Side-chain substitutions in a minibinder against an AraC/XylS-type helix-turn-helix protein

The target is an HTH araC/xylS-type domain-containing protein from Hydrocarboniphaga effusa, or possibly one domain of it.

Target sequence: MNRLDGDPGASVAASRRASGTSLRMLEARAFIEAHFTHPITPTRIARHVGLATPLLNREFQRAFGESPRQVLMNCRMRAAHDRLADGTPTTEVALQVGYHSDRTFAADYRKWLSAAQ

Starting design: MYENYSEKELLEEIDRVGDELRRLAARNGSRLKEDVDEEIKEVKNNIEEAKGMSRSDRRELLKMLLGDAEWYRRNIA

Folding the sequences together gives this model.
Amino acid sequence: MNRLDGDPGASVAASRRASGTSLRMLEARAFIEAHFTHPITPTRIARHVGLATPLLNREFQRAFGESPRQVLMNCRMRAAHDRLADGTPTTEVALQVGYHSDRTFAADYRKWLSAAQ
Amino acid sequence: MYENYSEKELLEEIDRVGDELRRLAARNGSRLKEDVDEEIKEVKNNIEEAKGMSRSDRRELLKMLLGDAEWYRRNIA
């Protein structure tokens, strides 16, 4: 958010820009949350919401404080964590959350657990 | 799209477009370099994951990755 918030006219303009950006960013986040078990990249997300990829990356970080990749990883790892806690075998969980390599899954999950502390 | 490309040709084209993206990012200023590097890293991660997919699913993923890379290239400037 820039200095314009103190100007009534600029505040309205800033609110509309932020609101419009927020709607596309909310849709981008919802897309990730709905499709995290499938292969997606920042560019696939950008195409979904009609933005150039560098613009998506910049605006998504501004809106949420996280990159699209971070949100995807968190969705996968949170779902994996819950399923592992329910006793589902690791190999089955990996596939359920979009991994096709058990080794890659285990490494990413271990890393995610470390960062969650 | 890319129906006549072998898996090897898809991988080669993905690499070639990635190299072009890096050259274009350098030409358009260093601020895009990090975005391009992260996109290429994500593409490589998806290719690694594709090794665990069926041949049909892997082929569809590689076609998607190439199409998205081409789209990114067209929109980077």

The starting design is a helical minibinder of 77 residues. It rests lightly on the target, with E39 in its second helix hydrogen-bonded to target T43. Every structure and effect on binding described here comes from computational prediction, not from experiment. Each mutant is made from the best design so far, called the parent, and compared with it. Substituted positions always belong to the binder.

Mutant 1. Y72D replaces a helix 3 tyrosine that has no stable contact with the target. Predicted affinity is essentially unchanged. The binder adopts a different pose, with D72 lying against target A52 and T53 and hydrogen-bonding to the side chain and backbone of T53. These contacts bring no net gain, so Y72 stays.

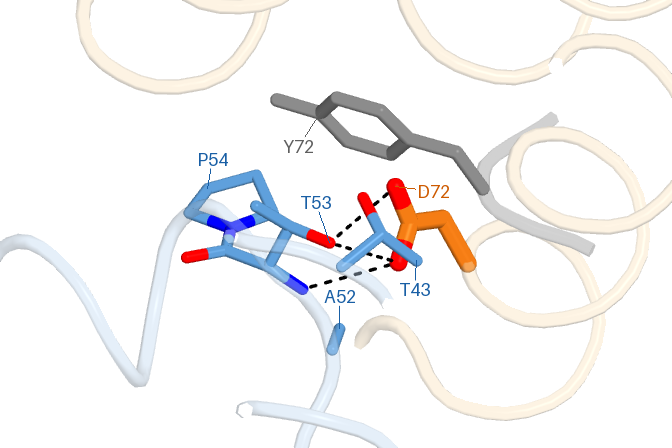
Y72D near target T43, A52, T53 and P54, with the old side chain in gray, the new one in orange and target residues in blue. Throughout, dashed lines are the polar contacts of just the one model drawn; the discussion ignores those that don't recur across predictions.

Mutant 2. M64D puts a negative charge in helix 3, where the methionine has no lasting partner on the target. The modelled interaction gets weaker, and no reliable pose emerges. The contacts do not explain the loss.

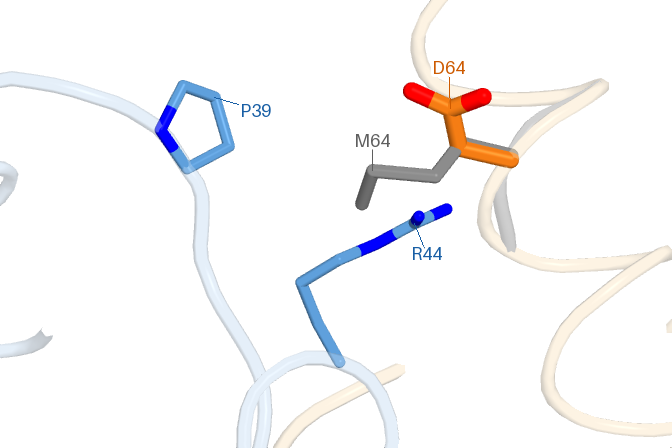
M64D overlaid on the parent's pose, with target P39 and R44.

Mutant 3. D68L swaps a helix 3 aspartate that grazes target T41 and T43 for a hydrophobic residue of similar shape. Predicted affinity falls. The binder can no longer be placed with confidence, perhaps because leucine has no charge to offer the nearby target R44 and R47.

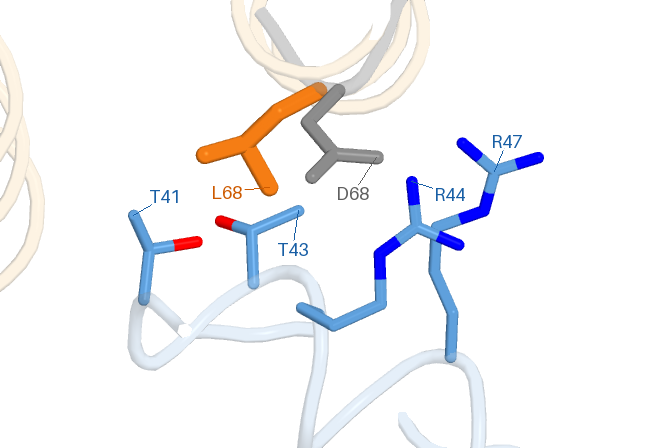
D68L superimposed on the parent's pose, with target T41, T43, R44 and R47.

Mutant 4. D68A trims the same aspartate, with its faint contact to target T41 and T43, to a methyl group. This is expected to reduce affinity, and the pose is again uncertain. Since small and large nonpolar residues both do worse, the missing carboxylate is a likelier cause than size.

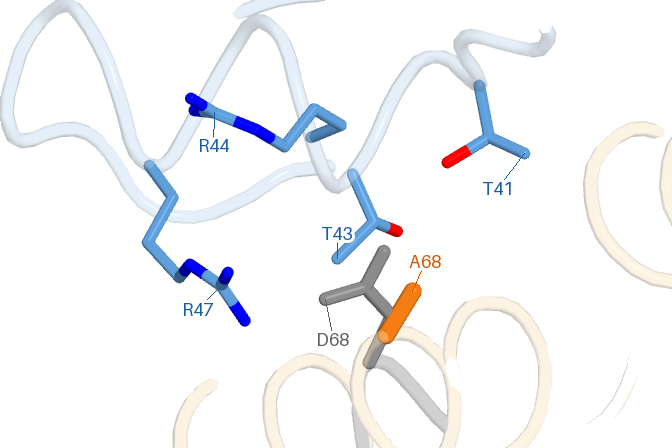
D68A beside target T41, T43, R44 and R47.

Mutant 5. E38D shortens a helix 2 glutamate that does not consistently touch the target. The result is a weaker modelled interaction, with no dependable pose. No lost contact accounts for this, though aspartate's lower helix propensity may contribute.

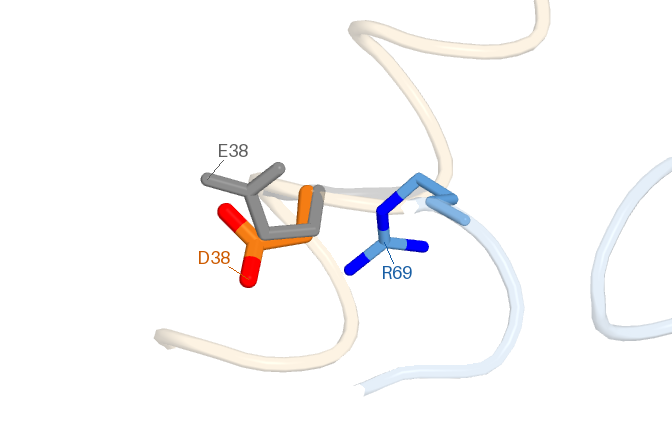
E38D placed on the parent's pose, with target R69.

Mutant 6. E42L removes the charge from another helix 2 glutamate without a stable target contact. Predicted affinity drops, and the binder finds no well-defined position. Target R69 lies nearby and plausibly favors an acidic neighbor.

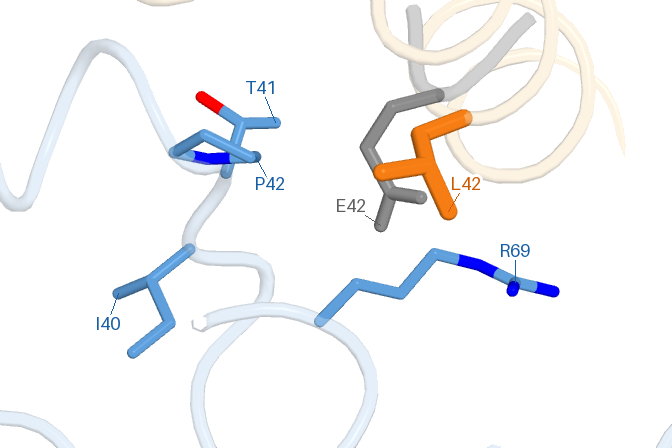
E42L near target I40, T41, P42 and R69.

Mutant 7. G67S adds a small hydroxyl-bearing side chain to helix 3, where glycine makes no steady contact. Predicted affinity rises sharply. The pose shifts, and S67 hydrogen-bonds to target R47 through both backbone and side chain. Binder D35 now packs against target P54 and binder E42 forms a salt bridge with target R69, although binder R31 comes close to the like-charged target R58. The serine probably helps fix the binder's position, and may also stiffen the helix. This mutant becomes the parent.

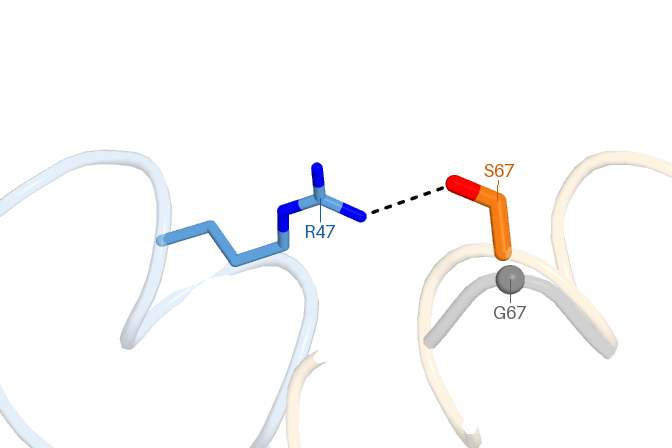
G67S with target R47.

Mutant 8. D35E lengthens the helix 2 aspartate resting on target P54 by a methylene. The modelled interaction gets much weaker. The binder shifts, leaving E35 just brushing target P39 and H100. Binder E42 and D68 lose their packing on target P42 and T43, respectively, and the S67 backbone loses its bond to target R47. With charge preserved, the extra length is the likely problem.

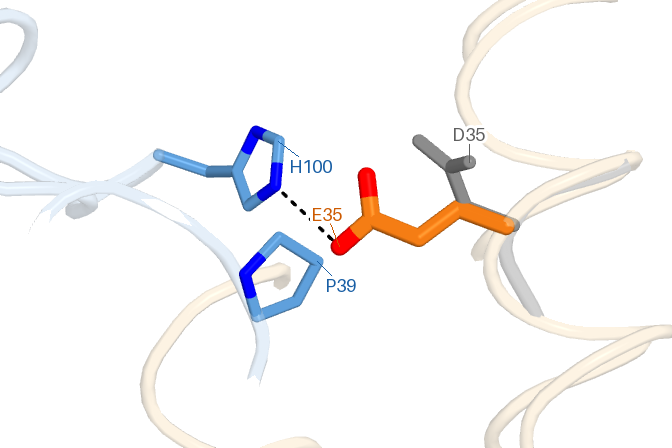
D35E with target P39 and H100, the parent overlaid on the mutant's pose.

Mutant 9. N28H introduces an imidazole ring in helix 1, at an asparagine with no regular target contact. Predicted affinity holds about level. The histidine also stays clear of the target, which probably explains the indifference. The parent is retained.

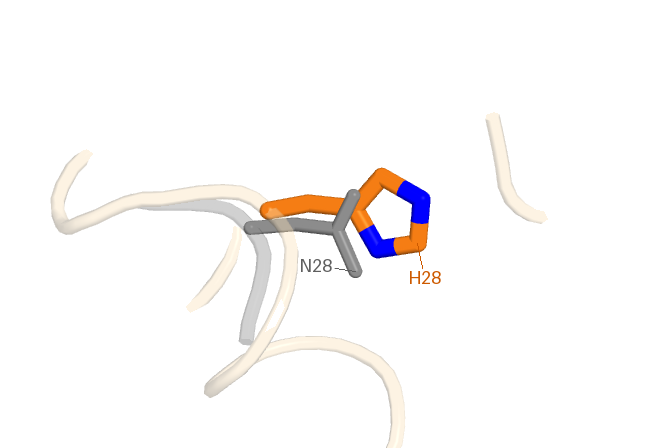
N28H, with no target residue close enough to draw.

Mutant 10. G52R places a long, positive side chain at the end of helix 2, where glycine lightly touches target H100. This is expected to reduce affinity greatly. The binder takes a different pose, in which R52 has no lasting target contact. Arginine may be too bulky here, or the turn out of the helix may need glycine's flexibility.

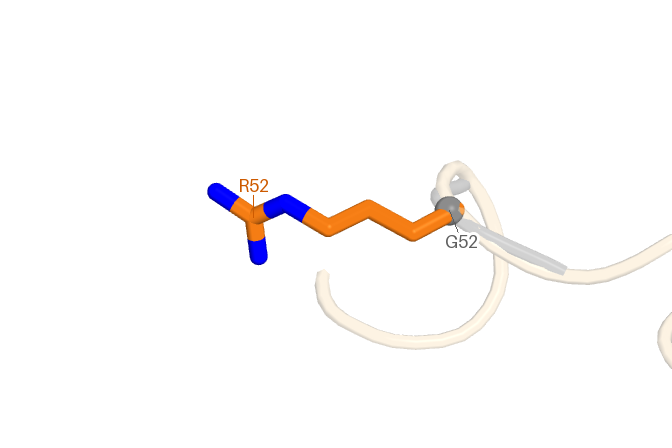
G52R with the parent superimposed on the mutant's pose and no target residue near enough to show.

Mutant 11. N46Q extends a helix 2 amide that only skims target T41. The modelled interaction gets stronger. Q46 packs against T41, and binder E42 now does so too. The added methylene seems to close a small gap while keeping the polar character. N46Q joins G67S in the parent.

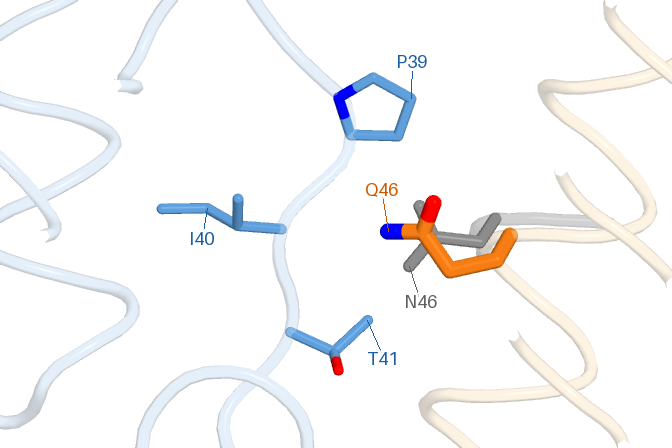
N46Q alongside target P39, I40 and T41.

Mutant 12. E49Q neutralizes a helix 2 glutamate that hydrogen-bonds to target T104 and to the backbone of target H100 and S101. Predicted affinity hardly moves. Q49 loses those bonds and keeps just a glancing contact with H100, so they apparently add little overall, perhaps because water satisfies these groups about as well. E49 remains.

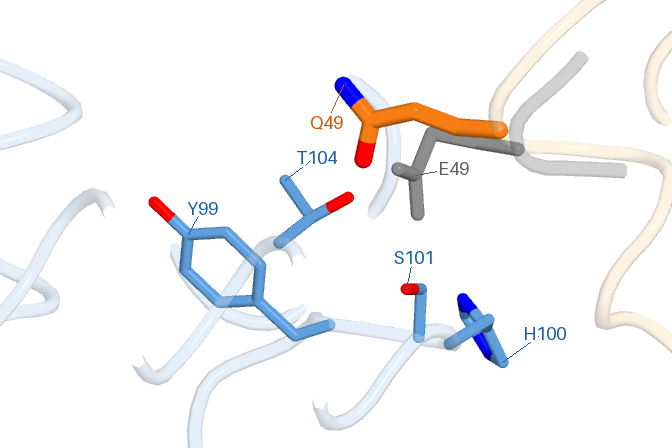
E49Q near target Y99, H100, S101 and T104.

Mutant 13. D35E is made in the current parent, where the aspartate packs on target P54 and forms a salt bridge with target R58. Predicted affinity falls steeply, and no reliable pose is found. As in mutant 8, the right charge on a longer side chain appears to fit poorly.

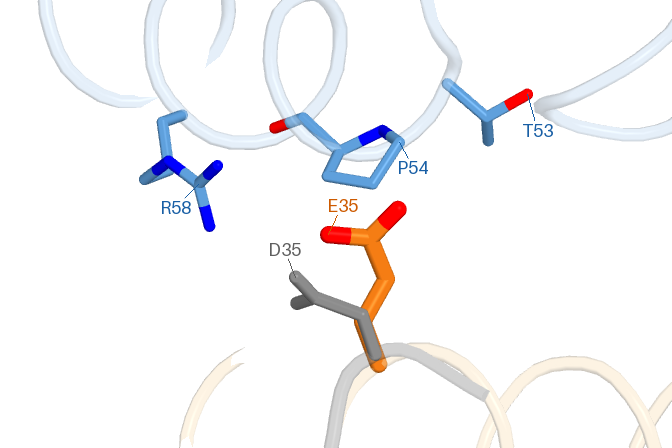
D35E overlaid on the parent's pose, with target T53, P54 and R58.

Mutant 14. D68F puts an aromatic ring in place of an aspartate that now packs against target T43 and forms salt bridges with target R44 and R47. A large reduction in affinity is expected, and the binder's placement becomes uncertain. Like leucine and alanine, phenylalanine cannot balance the arginines' charge, and its bulk may add to the cost.

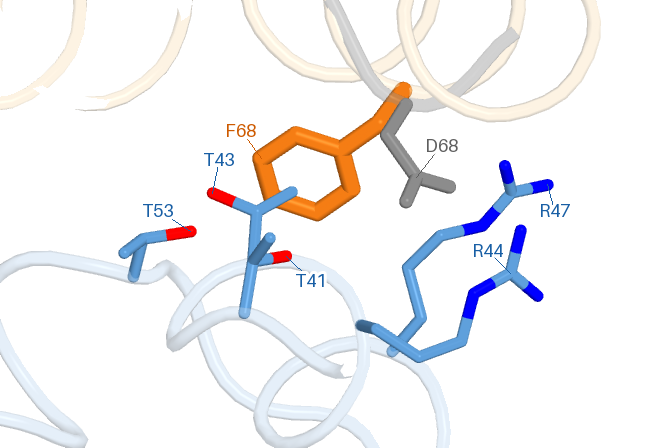
D68F set on the parent's pose, with target T41, T43, R44, R47 and T53.

Mutant 15. M64D returns in a parent whose methionine lies against target R44. The modelled interaction is about as strong as before. D64 keeps the packing and adds a salt bridge to R44, whose benefit may be offset by the loss of nonpolar surface. The contrast with mutant 2 shows that a substitution's predicted effect depends on the surrounding design. M64 is kept.

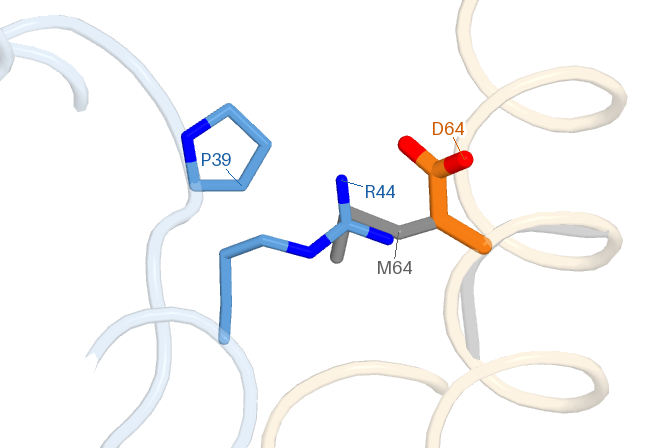
M64D next to target P39 and R44.

Mutant 16. M64N offers target R44 a neutral amide in place of the methionine packed against it. No real change in affinity is predicted. N64 still packs on R44, and binder M53 gains contact with target P39. In this parent, position 64 seems to tolerate nonpolar, acidic and neutral polar residues alike, and the methionine stays.

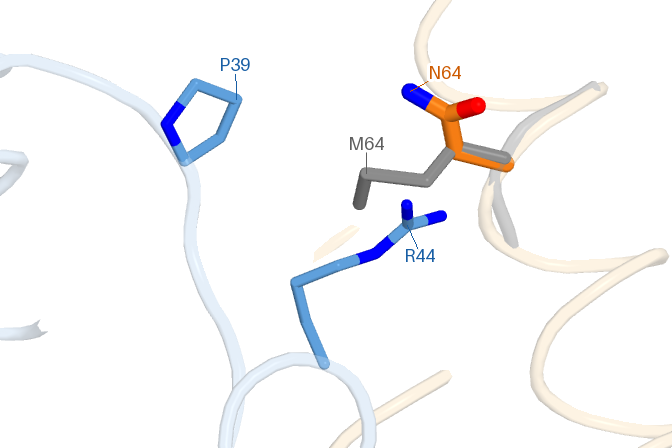
M64N with target P39 and R44.

Mutant 17. D35N keeps the shape but removes the charge of the aspartate that touches target P54 and pairs with target R58. The modelled interaction weakens markedly. N35 still packs on P54, and it touches and hydrogen-bonds to target N57, but the salt bridge is gone, as is the S67 backbone bond to target R47. New contacts from binder E39, Q46 and E49 to target T43, I40 and Y99, respectively, do not compensate. Taken with D35E, this suggests that the position needs both aspartate's charge and its short reach.

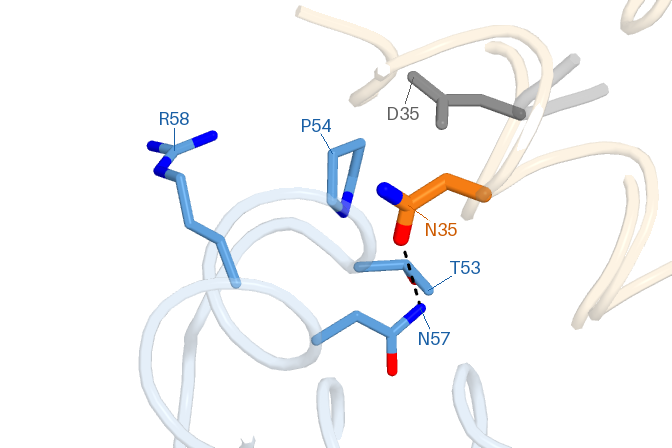
D35N near target T53, P54, N57 and R58.

Mutant 18. E42Y substitutes a large aromatic residue for the glutamate that packs on target T41 and P42 and forms a salt bridge with target R69. Predicted affinity falls a long way, and no trustworthy pose remains. As with E42L, losing the acidic partner for R69 is a plausible cause.

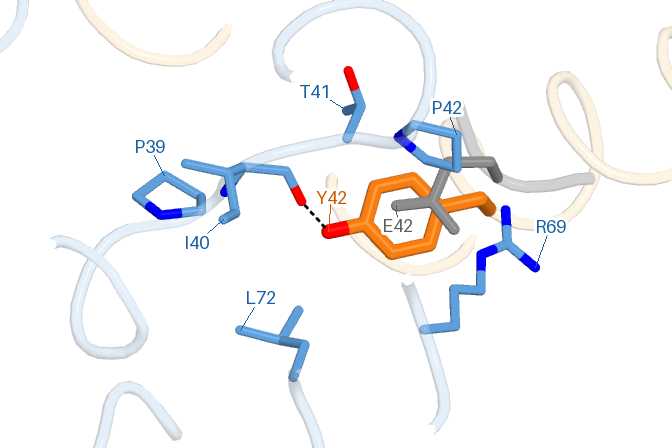
E42Y superimposed on the parent's pose, with target P39, I40, T41, P42, R69 and L72.

The best design is mutant 11, which carries N46Q/G67S. Its predicted affinity is far higher than that of the starting design, and its interface is modelled with confidence.

Final design: MYENYSEKELLEEIDRVGDELRRLAARNGSRLKEDVDEEIKEVKNQIEEAKGMSRSDRRELLKMLLSDAEWYRRNIA

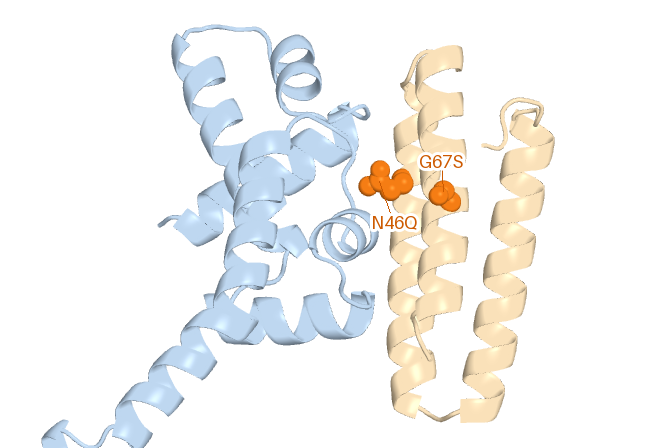
The whole final complex, with the target in pale blue, the binder in pale orange and the substituted side chains as orange spheres.

The predictions favor a binder whose second and third helices meet this target's arginines with acidic side chains: D35 for target R58, E42 for target R69, and D68 for target R44 and R47. They also favor a small hydrogen-bonding serine at position 67, facing target R47, and a glutamine at position 46, long enough to pack on target T41.

Nonpolar packing completes the modelled interface. Binder W71 lies against target T43, A46, R47, L51 and A52, binder Y72 against target T53 and P54, and binder I76 against P54. Binder L61 and M53 touch target P39 and H100, respectively, while binder E39 keeps its hydrogen bond to target T43. Of these residues only Y72 is tested, and only in the starting design, so their importance is inferred from the structure.

Binder positions 28, 49 and, in the final background, 64 tolerate the substitutions tried, without a predicted gain. The predictions argue against lengthening or neutralizing D35, putting hydrophobic or aromatic residues at 42 or 68, and replacing G52 with arginine. Shortening E38 is also disfavored, at least in the starting design.